User: The target is an HTH arsR-type domain-containing protein from unclassified Flavobacteriales, and the sequence may be just one domain of it. The binder is a 75-residue minibinder. Here are the two starting sequences.
Target: MQEKSIKIASLLKSVAHPIRIKVIRLIFENESLSVSQIHTLLNIDQPVVSLHLGILKKHGVINSKKEGKNSYYYIVNRSIIQIIEIISNDYHVN
Starting binder: SEELLEAIREELEDFFEENEDANLDEFKDLLEDIADHAGLKFDAEEVVSEARRRGLSKSEKIELAMERFKKAMSQ

Here is the predicted structure of the unmutated complex.
């Protein structure tokens, strides 16, 4: 019980950043994306994108699949997308 | 870049928040992972060795790492 609460807090912290929220939504909308594609779409330097993707992958939000020279990232924790959508809707209703 | 340094600091801070009992090997693994993602040449063993020799606190380890990442970004 105590350990589960710590893991939930850790997961929520891993997505609690404007860039990471944008990245999660962008990947979800496009099924999968590479660092280069995210860099271009968000106009954020590739090393910054790569580091934020690393944080999300470490916490189990996304995973990657290597195809050729590029790694493509996709959502594996769909609950996170649902949480973001619920909060986005409630935040604007008021 | 300042955005990269901010992301690195956040990762370092989150590491110690999530891993209160982290040993220096785990710290070294983090430093190497950050350097790889950032595309930087970085001597993680040198940082860990200095942290061990000086008995650095968590905040001192973070500041040492930040100094070395900043240096790596300059050259």
């Amino acid at each position: 019980m105590q350990e589960k609460s710590i893991k939930i807090a850790s997961l929520l912290k891993s997505v609690a950043h404007p860039i990471r929220i944008k990245v999660i939504r962008l990947i979800f909308e496009n099924e999968s994306l590479s660092v280069s594609q995210i860099h271009t779409l968000l106009n954020i330097d590739q090393p910054v994108v790569s580091l934020h993707l690393g944080i999300l992958k470490k916490h189990g939000v996304i995973n990657s699949k290597k195809e050729g020279k590029n790694s493509y990232y996709y959502i594996v924790n769909r609950s996170i997308i649902q949480i973001i959508e619920i909060i986005s809707n409630d935040y604007h209703v008021n | 870049s300042e955005e990269l340094l901010e992301a690195i600091r956040e990762e370092l801070e989150d590491f110690f928040e999530e891993n209160e009992d982290a040993n220096l090997d785990e710290f070294k693994d983090l430093l190497e992972d950050i350097a790889d993602h950032a595309g930087l040449k970085f001597d993680a063993e040198e940082v860990v060795s200095e942290a061990r020799r000086r008995g650095l606190s968590k905040s001192e380890k973070i500041e040492l790492a930040m100094e070395r990442f900043k240096k790596a970004m300059s050259q």
What does the site on the target look like?

Reply: Proteins of the ArsR family are typically DNA-binding transcriptional repressors. The site here is mostly helical. Its greasy part is made of target residues Pro47, Val48, Leu51 and Ile55. Around that lie positive charges (Lys13, Arg20, Lys58), small polar residues (Ser10, Ser50) and one acid, Asp45, in a loop.

User: And how does the starting binder meet it?

Reply: With two helices. On helix 1, binder Leu4 sits against target Pro47 and Val48, Ala7 touches Leu51, and a row of acids faces the positive charges: Glu10 pairs with Arg20, Glu11 with Lys58, Glu17 with Lys13. Binder Glu18 hydrogen-bonds to target Ser10 and His59. On helix 2, Ile34 and His37 rest on Leu51, and His37 also hydrogen-bonds to Ser50. One awkward spot is binder Glu3, close to target Asp45, where like charges meet. Keep in mind that both the structures and the verdicts on binding are computed; nothing here has been measured.

User: Trial 1 makes two mutations in helix 1, I8F and E10Q. How does the pair do?

Reply: It scores far below the working design, which is still the starting binder. Before the change, Ile8 makes only slight contact with target Leu51, while Glu10 holds a salt bridge to Arg20. Afterwards the model can't place the binder reliably, so there are no new contacts to read. Gln10 is neutral and can't keep the salt bridge, and Phe8 is bulkier than isoleucine, but the pair alone doesn't show which mutation does the harm.

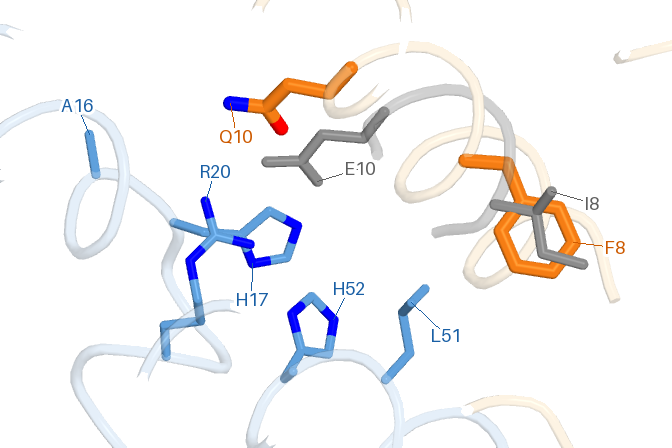
Close-up of I8F and E10Q, with the old side chains in gray, the new ones in orange and target residues Ala16, His17, Arg20, Leu51 and His52 in blue. The close-ups each come from a single predicted structure, whose polar contacts are dashed; the description keeps to bonds found in a majority of the models.

User: Trial 2 replaces an acid near the end of helix 1 with an aromatic residue: E18F.

Reply: This one is expected to enhance affinity, and it becomes the working design. Glu18 gives up its hydrogen bonds to target Ser10 and His59, and Phe18 instead lies against Ala9, Ser10 and Lys13. Nearby, binder Asp14 now contacts Lys13 and forms a salt bridge with it, and Glu3 is no longer crowded against Asp45. A likely reason is that the broad ring covers more of this surface than the acid did.

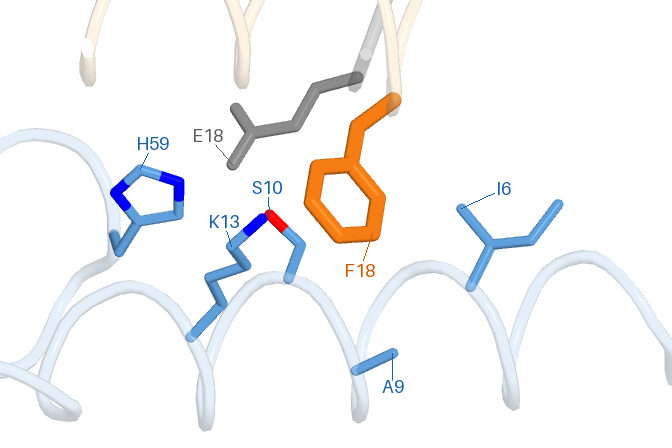
Close-up of E18F beside target residues Ile6, Ala9, Ser10, Lys13 and His59.

User: Trial 3 goes back to the start of helix 1 and also touches its far end, with L4R and E17N together.

Reply: The double mutant scores far below the working design, so neither mutation is kept. Leu4 had been resting on target Pro47 and Val48, and Glu17 had been paired with Lys13. The new model has no dependable placement for the binder. Putting a charged arginine against a greasy patch is a plausible cause, though losing the negative charge at 17 could contribute too.

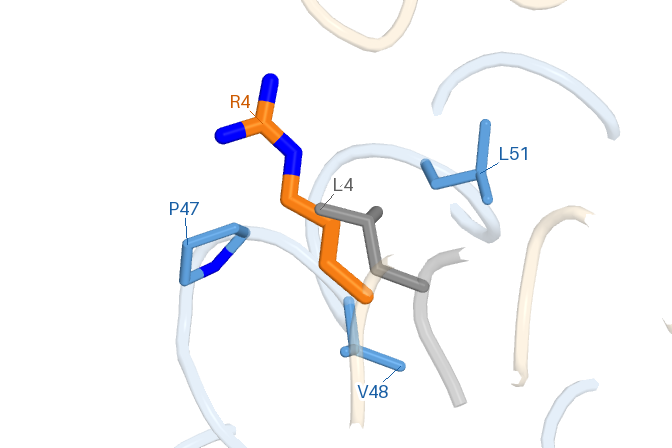
Close-up of L4R beside target residues Pro47, Val48 and Leu51.

User: Trial 4 moves to helix 2 with I34V and A38I.

Reply: The predicted affinity is essentially unchanged, and the working design stays as it is. Val34 still rests on target Leu51, as Ile34 did. Ile38 reaches Pro47 and Leu51, where Ala38 hardly met Pro47. Against that, His37 loses its side-chain hydrogen bonds to Ser50 and its contact with Leu51. Perhaps the added greasy contact and the lost polar ones roughly cancel.

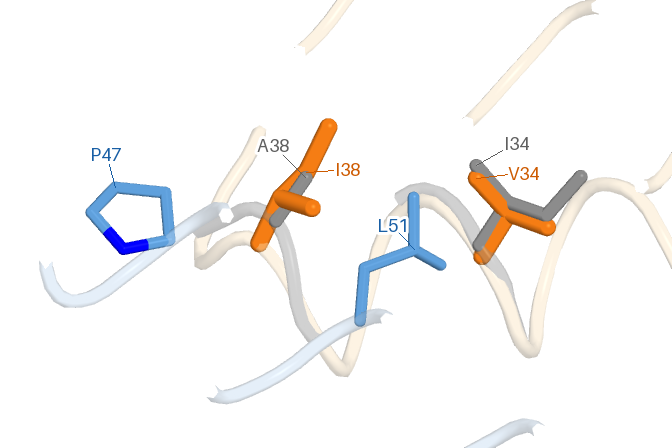
Close-up of I34V and A38I beside target residues Pro47 and Leu51.

User: Trial 5 tries a different residue at 38 and a large one at 17: E17W with A38M.

Reply: A large drop: the pair scores far below the working design. Glu17 had its salt bridge to target Lys13, and Ala38 only a faint contact with Pro47. With both mutations in place, the binder has no trustworthy position on the target. Tryptophan can't replace the lost negative charge, which may matter, but the two changes can't be separated here.

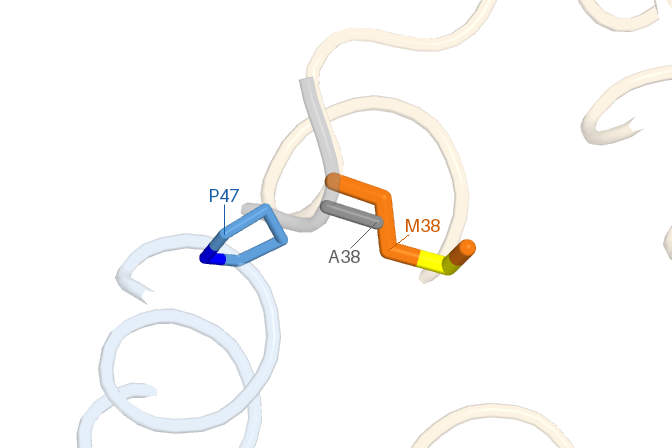
Close-up of A38M beside target residue Pro47.

User: Trial 6 takes I8F from the first trial and makes it alone.

Reply: Affinity is expected to fall sharply, and the working design keeps Ile8. That residue only grazes target Leu51, yet with Phe8 the model again finds no reliable placement. So I8F is enough by itself to cause a large loss, and trial 1 needs no help from E10Q to explain it. The likeliest reason is size, with too little room for the larger ring.

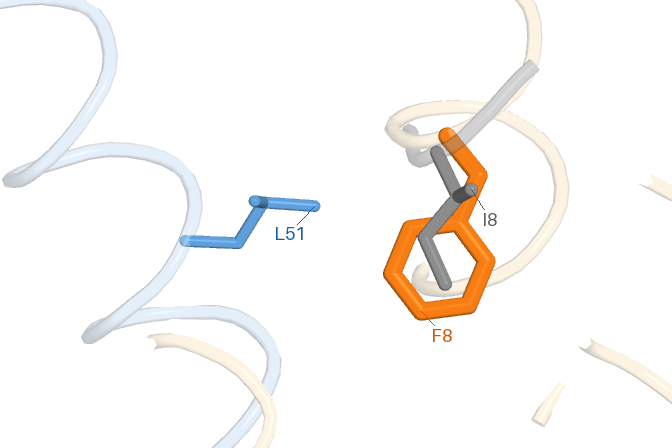
Close-up of I8F beside target residue Leu51.

User: Trial 7 puts the largest side chain near the start of helix 1: E3W.

Reply: It scores far below the working design. In that design Glu3 lies along target Val48. Trp3 turns up against Ile19 instead, and on helix 2 His37 loses its side-chain hydrogen bonds to Ser50 and its contact with that residue. The bulk of tryptophan may push the binder out of its earlier fit, at a cost to the second helix.

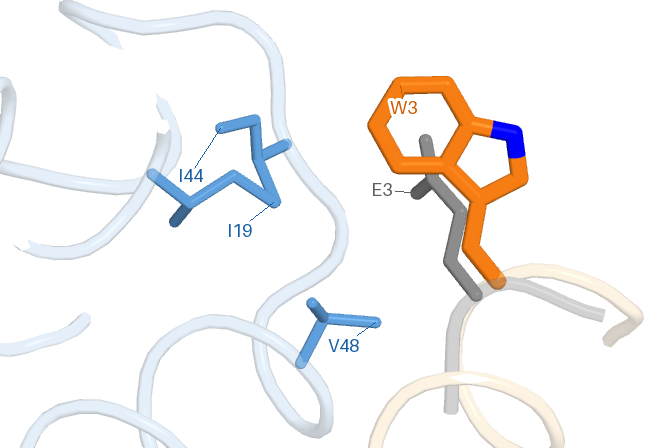
Close-up of E3W beside target residues Ile19, Ile44 and Val48.

User: Trial 8 swaps a charge for a greasy side chain in the middle of helix 1: E11I.

Reply: The mutation is expected to reduce affinity, so Glu11 stays. Glu11 touches target Ile55 and pairs with Lys58. Ile11 keeps Ile55 and adds Leu51, but it has no charge to offer Lys58, and binder Ile34 loses its own contact with Leu51. The contacts show a trade of one greasy touch for another, without settling which loss matters most.

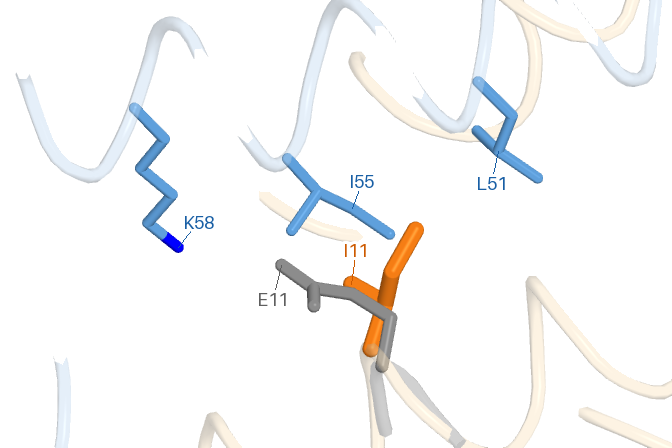
Close-up of E11I beside target residues Leu51, Ile55 and Lys58.

User: Trial 9 makes two modest changes side by side, E17D and F18Y.

Reply: The pair scores below the working design. Asp17 has no lasting contact with the target, where Glu17 had a salt bridge to Lys13; aspartate's shorter side chain may not reach. Tyr18 keeps only Lys13 of the three residues Phe18 covered. Asp14 also lets go of Lys13, Glu11 loses Lys58, and Glu3 is back beside Asp45. Ser1 gains a hydrogen bond to Asp45. Which mutation starts all this is unclear.

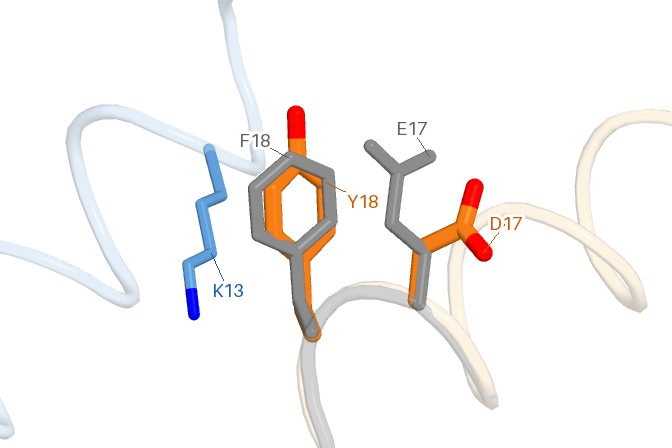
Close-up of E17D and F18Y beside target residue Lys13, with the old binder laid onto the new pose.

User: Trial 10 returns to position 10 on helix 1, this time with E10N alone.

Reply: It comes out level with the working design, which keeps Glu10. The salt bridge to target Arg20 disappears, and Asn10 has only a light touch on His17. Since the loss of that salt bridge costs nothing noticeable, it probably adds little to the predicted affinity.

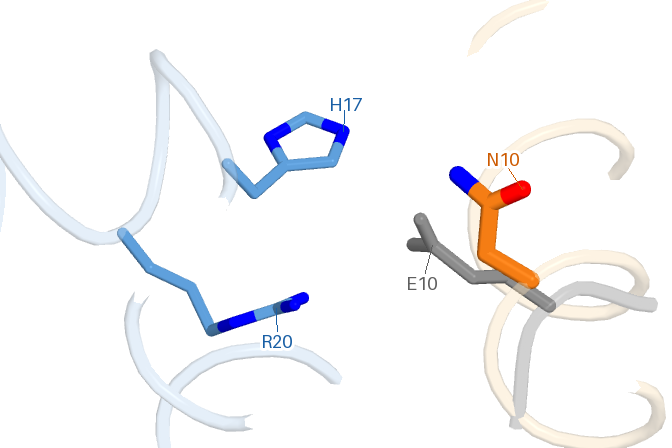
Close-up of E10N beside target residues His17 and Arg20.

User: Trial 11 is about as gentle as a mutation gets: L4I, one greasy residue for another of the same size.

Reply: Even so, it scores far below the working design. Ile4 still rests on target Pro47 and Val48, just as Leu4 does. The differences appear on helix 2, where Ile34 loses Leu51 and His37 loses its side-chain hydrogen bonds to Ser50. Isoleucine branches closer to the backbone than leucine, so the shape of the side chain, not just its greasiness, seems to matter here.

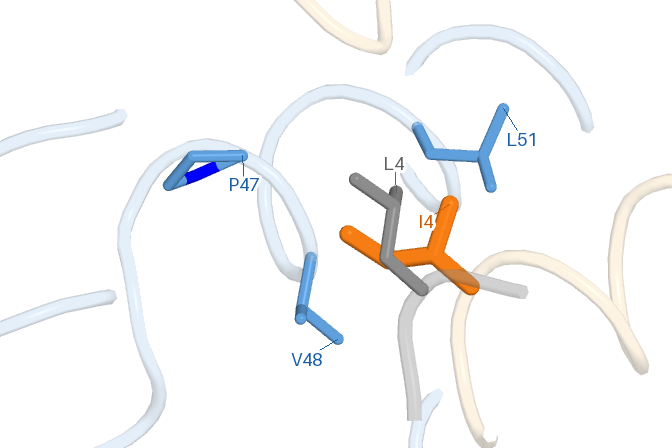
Close-up of L4I beside target residues Pro47, Val48 and Leu51.

User: Trial 12 shortens two side chains on helix 1, L4A and E17D.

Reply: Another large loss, and the working design is unchanged. Leu4's contact with target Pro47 and Val48 and Glu17's salt bridge to Lys13 were both in play, and the model now has no secure placement for the binder. Alanine would fill much less of the greasy patch than leucine, a probable factor, though E17D may share the blame.

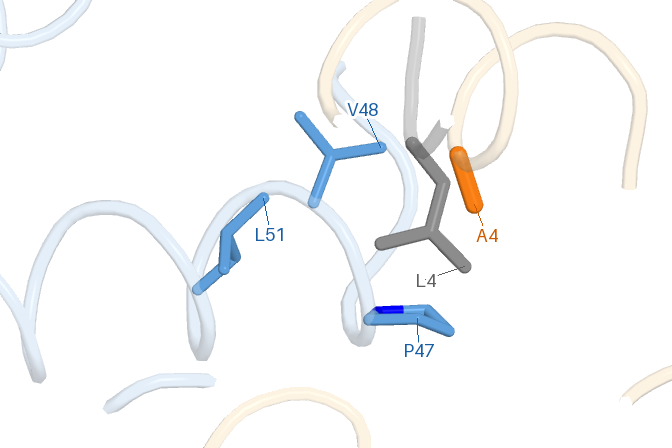
Close-up of L4A beside target residues Pro47, Val48 and Leu51.

User: Trial 13 tries a smaller greasy residue at position 3: E3I.

Reply: This too is expected to reduce affinity by a wide margin. Ile3 scarcely meets target Val48, which Glu3 had rested on. Other contacts rearrange: Glu10 hydrogen-bonds to His17 and Glu11 pairs with Arg20, but Glu11 gives up Lys58 and Asp14 gives up Lys13. As with E3W, an uncharged side chain at position 3 comes with a different set of contacts, and the reason isn't plain from them.

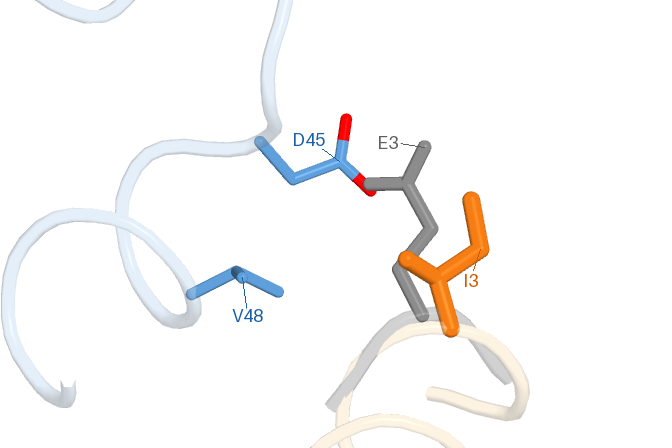
Close-up of E3I beside target residues Asp45 and Val48, with the old binder laid onto the new pose.

User: Trial 14 combines E10T with F18Y.

Reply: The combination scores far below the working design. Glu10's salt bridge to target Arg20 and Phe18's cover over Ala9, Ser10 and Lys13 are the contacts at stake, and the new model gives no dependable pose in which to look for replacements. Tyrosine's added hydroxyl may suit that surface less well than plain phenylalanine, but this pair can't show it.

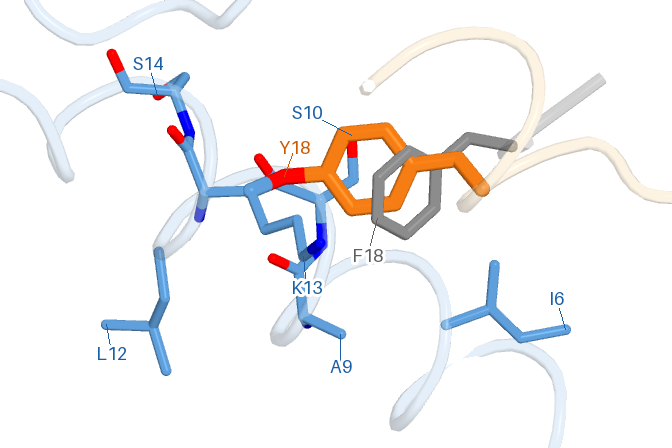
Close-up of F18Y beside target residues Ile6, Ala9, Ser10, Leu12, Lys13 and Ser14.

User: Trial 15 changes only position 18, to a polar residue: F18Q.

Reply: It scores below the working design, so Phe18 remains. Gln18 hydrogen-bonds to target Ser10 but no longer covers Ala9 and Lys13, and a hydrogen bond between binder His37 and Ser50 is lost as well. One polar contact seems a poor exchange for the ring's wider cover, which agrees with the gain from E18F.

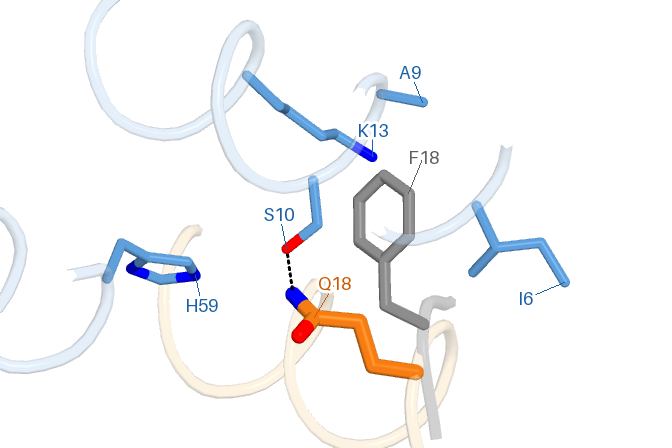
Close-up of F18Q beside target residues Ile6, Ala9, Ser10, Lys13 and His59.

User: Trial 16 places a proline in the middle of helix 1: E11P.

Reply: This mutation is expected to enhance affinity, and it joins E18F in the working design. The contacts don't explain it. Pro11 only brushes target Ile55, the salt bridge to Lys58 is gone, Asp14 no longer rests on Lys13, and Phe18 loses Ala9. Proline usually disturbs the middle of a helix, so the result is surprising and deserves caution. It does suggest that losing the Lys58 salt bridge wasn't, by itself, what made E11I worse.

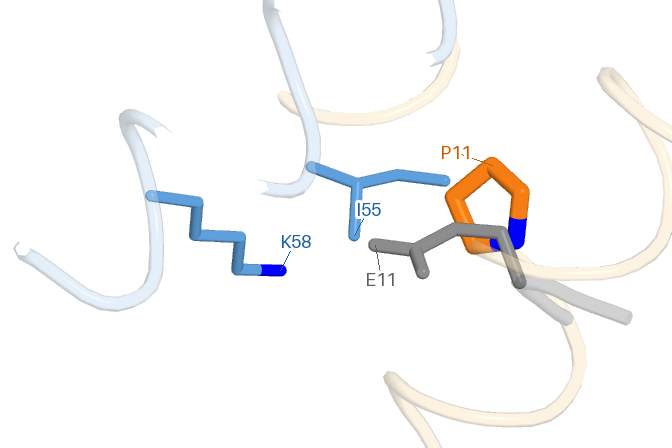
Close-up of E11P beside target residues Ile55 and Lys58.

User: Trial 17 puts a large aromatic next to that proline: E10Y.

Reply: Predicted affinity goes down, and Glu10 stays. Tyr10 lies against target Lys13 and Ile55, and Pro11 now rests on Ile55 too, but the salt bridge to Arg20 is lost. E10N lost the same salt bridge at no cost, though before Pro11 was present, so tyrosine's bulk is the likelier problem.

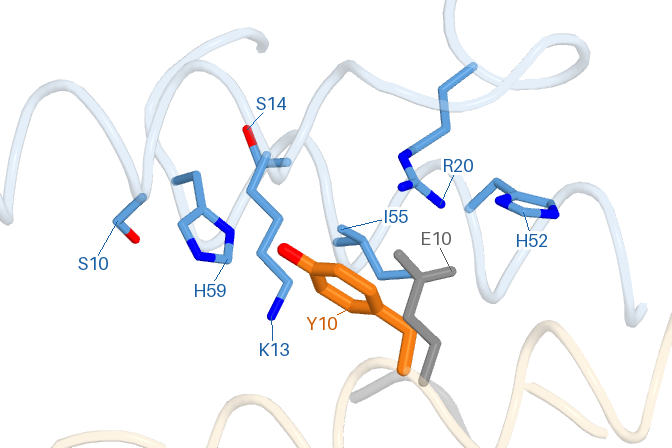
Close-up of E10Y beside target residues including Lys13, Arg20, His52 and Ile55.

User: Trial 18 changes helix 2 in two places, L30H and H37Y.

Reply: The pair scores above the working design, and both mutations are carried forward. Leu30 hardly met target Lys58, whereas His30 hydrogen-bonds to it. Tyr37 gives up the histidine side chain's hydrogen bonds to Ser50, keeps the one made by its backbone, and rests on Leu51 and Gly54. On helix 1, Glu10 gains a salt bridge to Lys13 and Pro11 settles on Ile55, while Ala7 loses Leu51, Glu17 loses Lys13, and Glu3 again sits near Asp45. New contacts at both mutated positions may help, but their shares can't be divided.

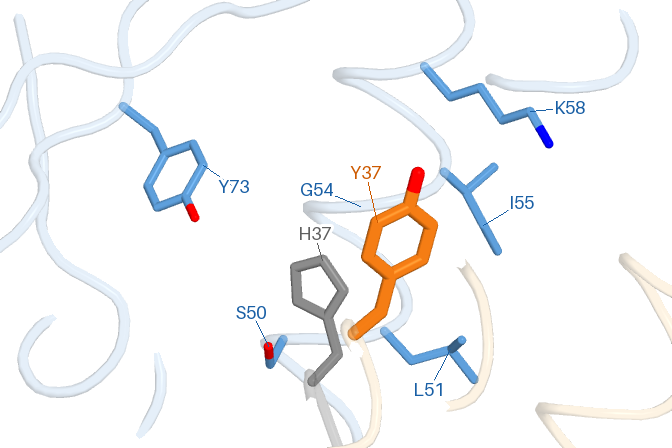
Close-up of H37Y beside target residues Ser50, Leu51, Gly54, Ile55, Lys58 and Tyr73.

User: Trial 19 tests position 37 again, now with a small polar residue: Y37N.

Reply: It scores below the working design, so Tyr37 stays. Asn37 keeps the backbone hydrogen bond to target Ser50 and the contact with Leu51, but loses Gly54. Asparagine is smaller and has no aromatic ring, so reduced cover is the probable reason.

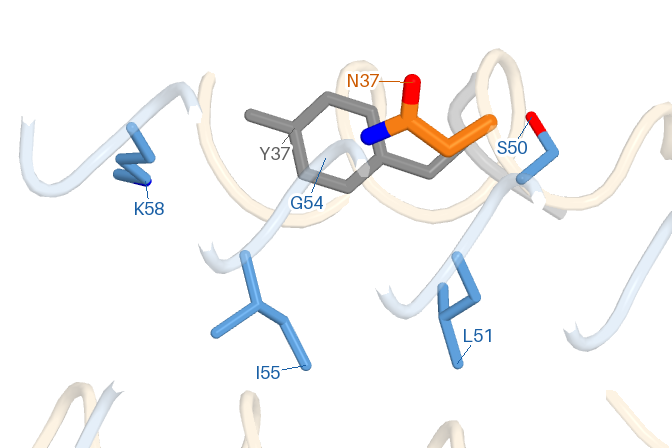
Close-up of Y37N beside target residues Ser50, Leu51, Gly54, Ile55 and Lys58.

User: Which design is the overall best, then?

Reply: The working design after trial 18, which carries E18F, E11P, L30H and H37Y. It is predicted to bind far better than the starting binder.
Final binder: SEELLEAIREPLEDFFEFNEDANLDEFKDHLEDIADYAGLKFDAEEVVSEARRRGLSKSEKIELAMERFKKAMSQ

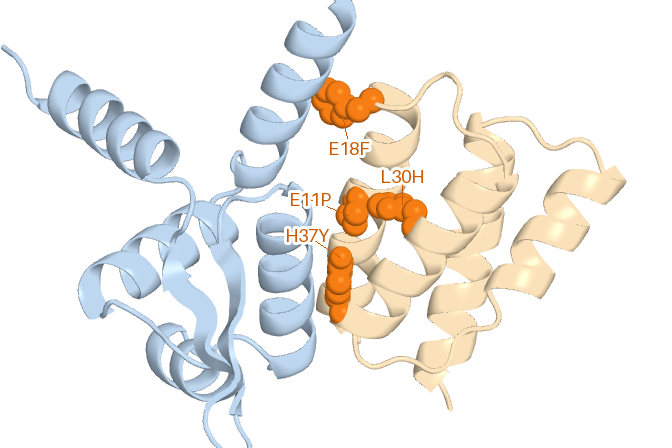
The whole final complex, with the target in pale blue, the binder in pale orange and the side chains that differ from the start as orange spheres.

User: What does this target want from a binder?

Reply: The predictions favor a greasy contact at the start of helix 1, an aromatic near its end, and a second helix that reaches Ser50, Leu51, Gly54 and Lys58 on the target.

At position 4, keep leucine against Pro47 and Val48. Isoleucine alone is a large loss, and arginine and alanine fail in pairs. At position 18, phenylalanine over Ala9, Ser10 and Lys13 beats both glutamate and glutamine; tyrosine does badly, but only in company with other mutations. At position 37, tyrosine is better than asparagine, while its advantage over histidine is known only together with L30H. His30 itself looks useful for its hydrogen bond to Lys58, with the same doubt.

Acids suit the positive side of the site. In the final model, binder Glu10 pairs with Lys13 and Arg20, Asp14 with Lys13, and Asp33 with Lys58. No single one is shown to be essential: asparagine at 10 makes no difference in the earlier design. Glu17 is never changed alone, so its worth is unsettled.

What should be avoided? Extra bulk at position 8, where phenylalanine alone is a large loss, and tyrosine at position 10. At position 3, keep glutamate despite its closeness to Asp45, since tryptophan and isoleucine both score far lower. At position 11, proline is favored over glutamate, and glutamate over isoleucine, but the contacts give no clear reason, so that is a result to test again before making it a rule.